The target was a bacterial DUF1844 domain-containing protein: MADQDSNLPQKAPSVYDHIAMMIQQMAHVCWAKLGLQPDTITGKLEQNLEEAKVAIDVVASLVRVLEPQLDEEDRRQLQGMLRDLRLNFVQKSTEASS

The starting binder was a nanobody, numbered here sequentially along its chain: QVQLVESGGGLVQAGGSLRLSCAASERISRFNPMGWFRQAPGKEREFVAAIIWNEGFTDYADSVKGRFTISRDNNKNTISLQMNSLKPEDTAVYYCAAGPPGSPYNTEAGYDHWGQGTQVTVSS

All structures and binding effects described here were computed, and none was measured.

In the first trial, W53Y in the binder's CDR2 gave an improved predicted affinity and became the current lead. Like tryptophan, tyrosine hydrogen-bonded to target D17 and packed against D17 and A20, while binder N54 lost its own bond to D17. The smaller ring may have fitted this helical surface better, but the contacts did not show why.

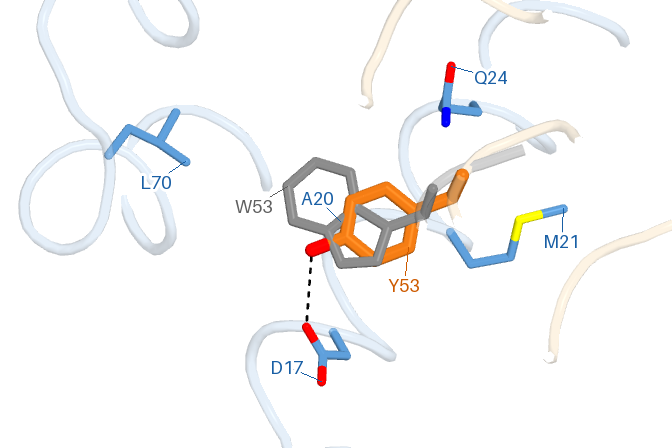
W53Y near target D17 and A20, with the old side chain gray, the new one orange and target residues blue. Throughout, dashed lines are the polar contacts of just the one model drawn; only those that persist from model to model count as bonds in the text.

Against the current lead, the CDR3 variant P101E lost heavily on predicted affinity. Proline had rested on target Q77 and M81, whereas glutamate yielded no reliable pose. A charge beside methionine and a looser loop could both have contributed.

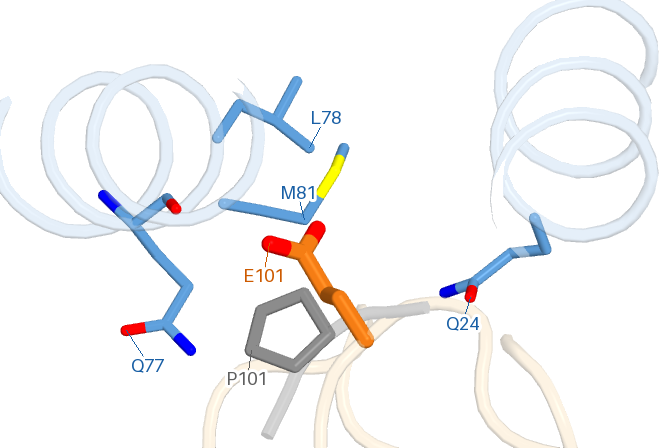
P101E beside target Q77 and M81.

Modelled binding for Y53Q seemed weaker than for the current lead, and the complex could not be placed with confidence. Glutamine can donate a hydrogen bond, but probably could not replace the ring lying over target D17 and A20.

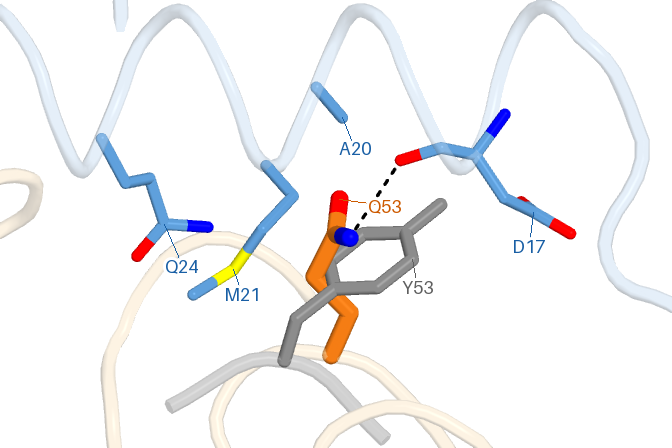
Y53Q near target D17 and A20.

Introduced into CDR3, P101Y compromised the predicted affinity. Tyrosine reached the backbone of target A20 with a hydrogen bond and packed on I23, Q24, L78 and M81, while binder N32 gained a bond to target Q77. The pose shifted, however, suggesting that the ring made these contacts at the expense of the fit that compact proline allowed.

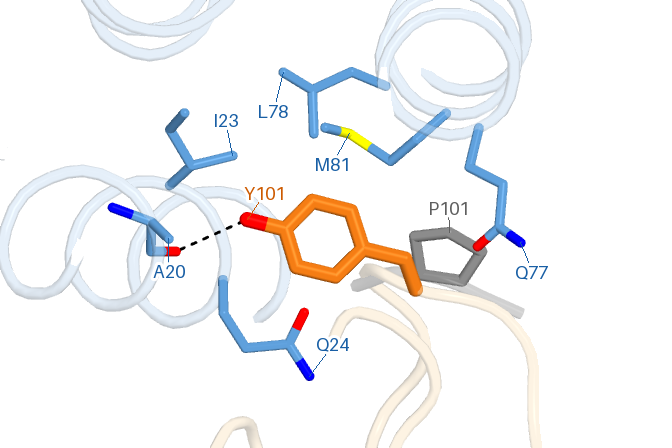
P101Y among target A20, I23, Q24, L78 and M81.

The CDR2 variant F57A lost to the current lead on computed affinity. Alanine still touched target M21, as phenylalanine had, but the binder moved. Its R27 gained a salt bridge to target E73, among other new contacts, while its Y53 lost the hydrogen bond to target D17, which may have been the greater cost.

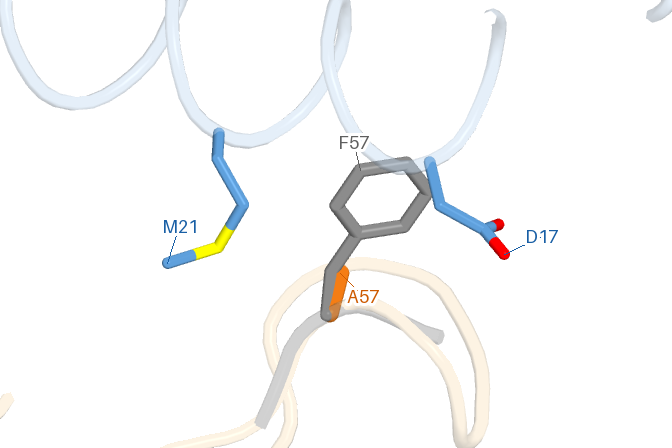
F57A near target D17 and M21, with the old binder laid onto the new pose.

With F31E in CDR1 and F57L together, predicted binding was far weaker, and no dependable pose emerged. Binder F31 had occupied a largely hydrophobic patch formed by target A20, L66, L70, D74 and L78. A carboxylate among leucines and beside an aspartate was a plausible cause, though the trial did not separate the two substitutions.

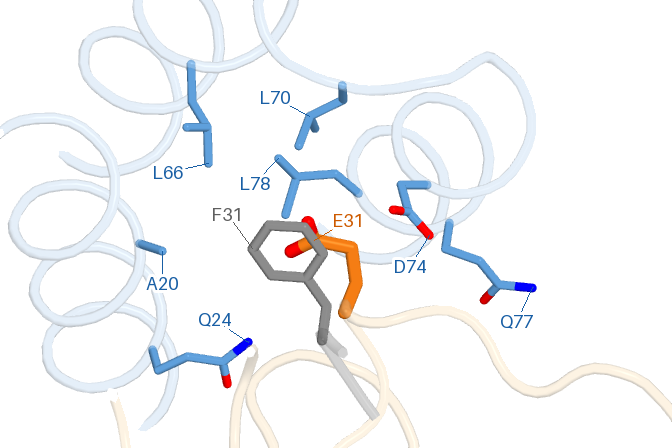
F31E amid target A20, L66, L70, D74 and L78.

Introduced together into CDR3, S103R and G110F improved the predicted affinity, and both were carried into the current lead. Serine had only grazed target H28. Arginine bonded to H28 through its own backbone, packed on W31, and hydrogen-bonded to Q37 and the backbone of L36. Position 110, previously without a steady contact, now brushed target L36 and Q37, and binder N32 engaged target Q77. The contacts pointed toward arginine, but neither substitution was tried alone.

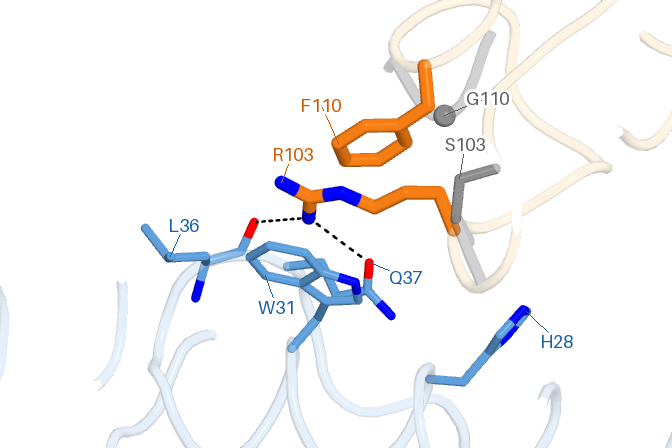
S103R and G110F near target H28, W31, L36 and Q37.

Against this lead, R103I lost by a wide margin on predicted affinity. Isoleucine made only glancing contact with target H28 and Q37, and binder N32 stopped packing on target Q77. A short, branched hydrocarbon evidently lacked the reach and hydrogen-bond donors to engage the target loop at L36 and Q37.

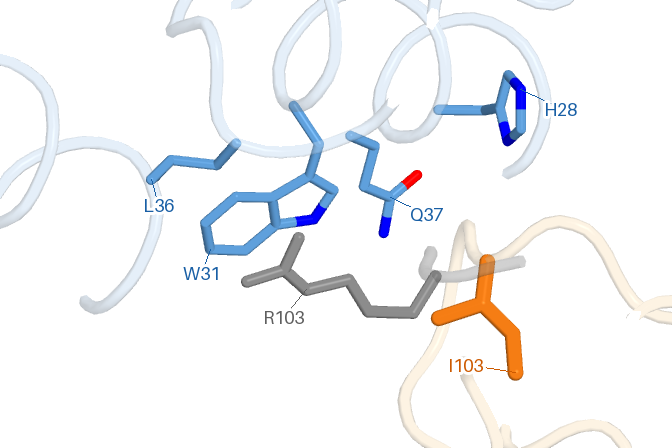
R103I facing target H28, W31, L36 and Q37.

Computed binding for Y53R combined with G102Y in CDR3 was far weaker than for the current lead, with no credible pose. Binder Y53 had covered target D17, A20 and M21, and the G102 backbone had bonded to target Q24. Losing the first ring or crowding in the second could each have been responsible.

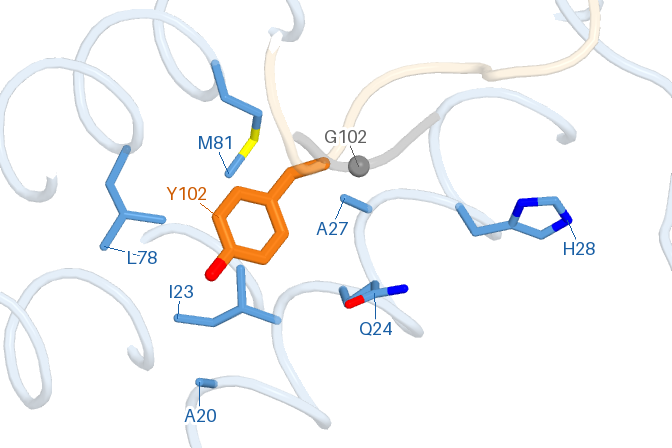
G102Y near target Q24, A27 and H28.

The substitution F31H reduced the predicted affinity. Histidine kept the packing on target L70, D74 and L78 and made a backbone hydrogen bond to Q24, while binder P101 picked up target L78. It no longer reached A20 or L66, so the smaller, more polar ring probably filled the patch less well.

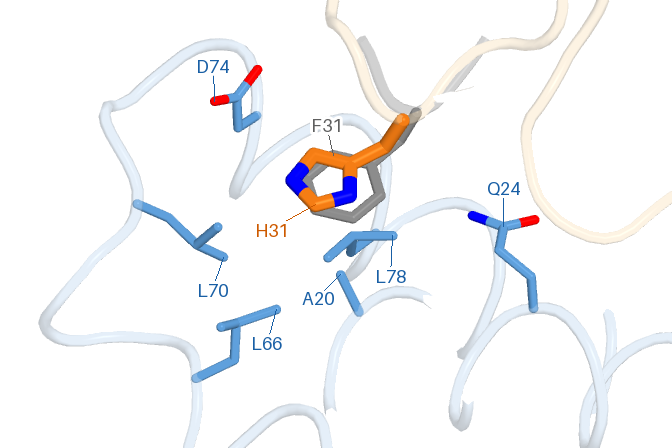
F31H among target A20, Q24, L66, L70 and L78.

Against the current lead, N32D in CDR1 lost on modelled affinity. Aspartate bonded to and packed on target Q77 just as asparagine had, so the contacts offered no explanation. The added charge may have been unwelcome near the target's acidic E73 and D74.

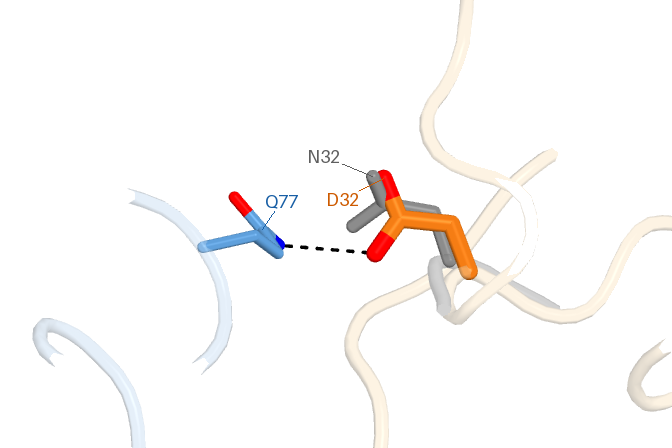
N32D beside target Q77.

Binding for N32F paired with Y105R in CDR3 was predicted to be weaker. Phenylalanine kept the packing on target Q77 but could not hydrogen-bond to it, and binder P101 lost touch with that residue too. Arginine gave up the tyrosine's contact with target H28 and found no steady partner.

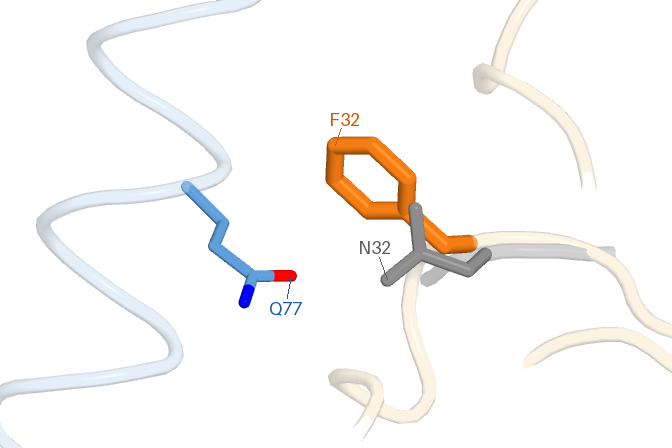
N32F beside target Q77.

Introduced together, G102T and Y105W severely compromised the predicted affinity. Threonine packed on target A27 and M81 and bonded to W31, but glycine's backbone bond to Q24 was gone. Tryptophan made no lasting contact, and binder P104 took up target H28. Binder N32 and P101 both released target Q77, suggesting a rearrangement that could not be assigned to either substitution.

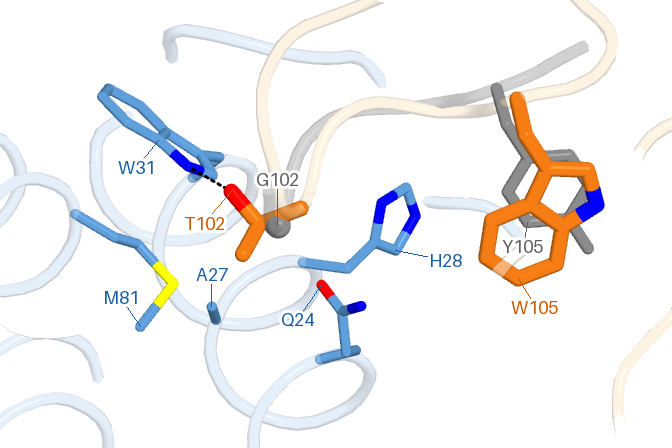
G102T and Y105W near target Q24, A27, H28, W31 and M81.

On its own, Y105R roughly tied with the current lead on predicted affinity and was not kept. The packing on target H28 again disappeared, apparently at little cost. This implicated N32F in the earlier pair's decline.

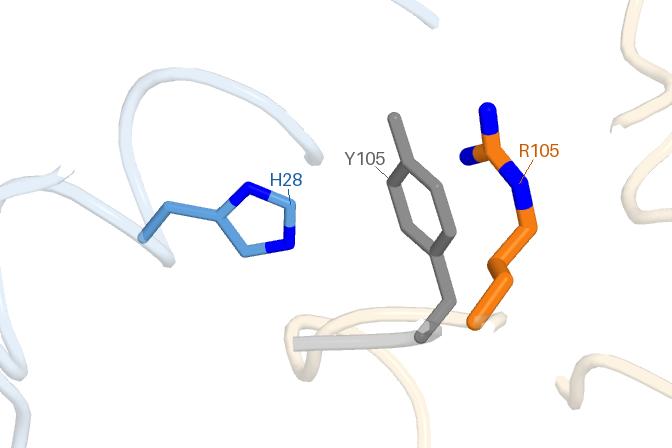
Y105R near target H28.

Modelled binding for F57N seemed stronger than for the current lead, which this variant replaced. Asparagine packed on target M21 as phenylalanine had, leaving the gain unexplained by contacts. The position evidently needed no ring, although alanine had fared poorly there in an earlier background.

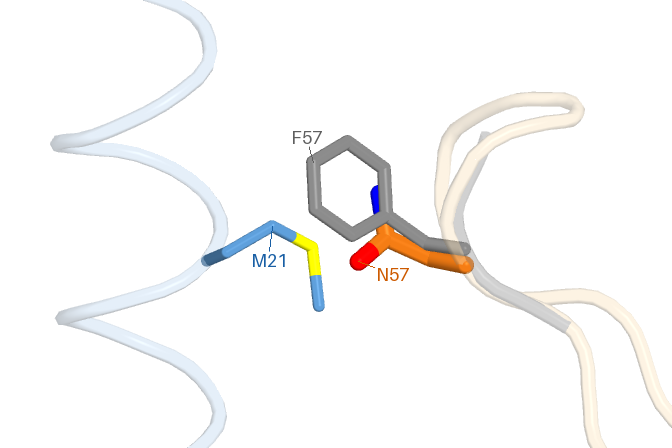
F57N beside target M21.

Together, S29A in CDR1 and Y53M sharply lowered the predicted affinity. Alanine retained target Q77 but lost serine's packing on E73 and D74 and its hydrogen bond to D74. Methionine only skimmed target D17 and A20, and binder R103 lost its bond to the target L36 backbone. Each substitution removed a hydroxyl that had bonded to an aspartate, so either or both may have mattered.

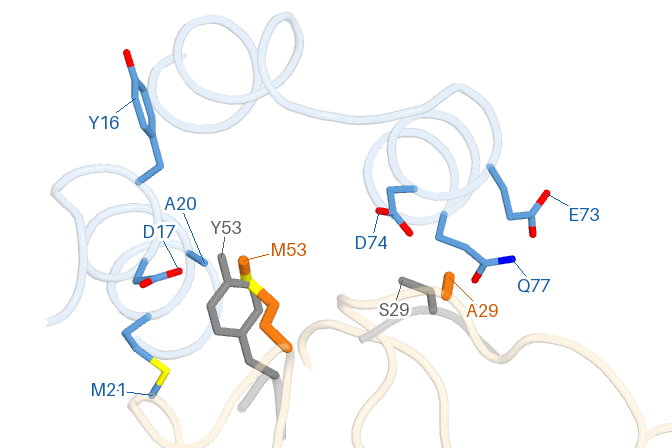
Y53M and S29A near target D17, A20, E73, D74 and Q77.

Against the current lead, F31Q lost badly on computed affinity. Glutamine made a backbone bond to target Q24, but of the phenylalanine's packing partners it kept only L78, and binder Y53 lost target M21. As with histidine, a polar contact seemed a poor exchange for covering the hydrophobic patch.

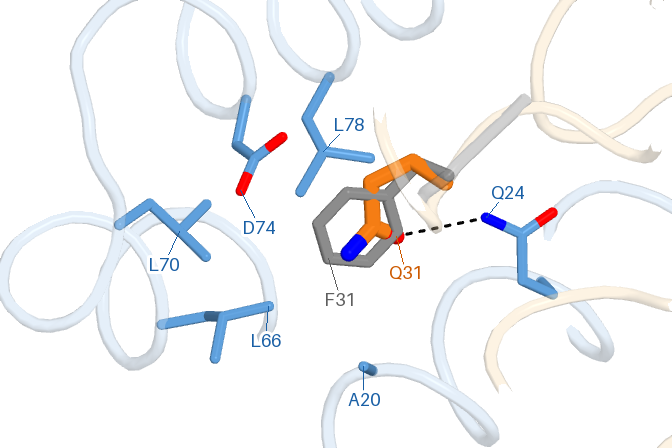
F31Q among target Q24, L66, L70 and L78.

The best design overall carried W53Y, F57N, S103R and G110F. It was predicted to bind far better than the starting nanobody, with moderate confidence in the modelled interface.

Its sequence was: QVQLVESGGGLVQAGGSLRLSCAASERISRFNPMGWFRQAPGKEREFVAAIIYNEGNTDYADSVKGRFTISRDNNKNTISLQMNSLKPEDTAVYYCAAGPPGRPYNTEAFYDHWGQGTQVTVSS

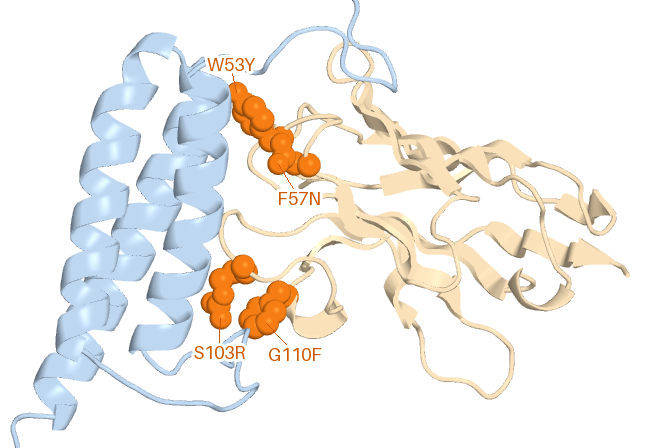
The final complex, with the target pale blue, the binder pale orange and side chains that differ from the start as orange spheres.

For this target, the predictions favored a hydrophobic ring at binder position 31, covering target A20, L66, L70 and L78, and a hydrogen-bonding aromatic at 53, best tyrosine, against target D17, A20 and M21. At 103 they favored arginine, long enough to lie on target W31 and bond to L36 and Q37. It was accompanied by F110, whose own contribution remained unknown. Neutral asparagine suited both position 32, at target Q77, and position 57, at target M21. Around the target's acidic D71, E73 and D74, binder R27 and R30 supplied salt bridges and S29 a hydrogen bond, though none was varied alone.

The predictions also favored keeping P101 and G102 compact, with the evidence for glycine coming only from paired substitutions, while position 105 tolerated arginine. They argued against polar replacements at 31, acidic residues at 32 or 101, a ring at 32 or 101, loss of the ring at 53, alanine at 57 and a short hydrophobic side chain at 103.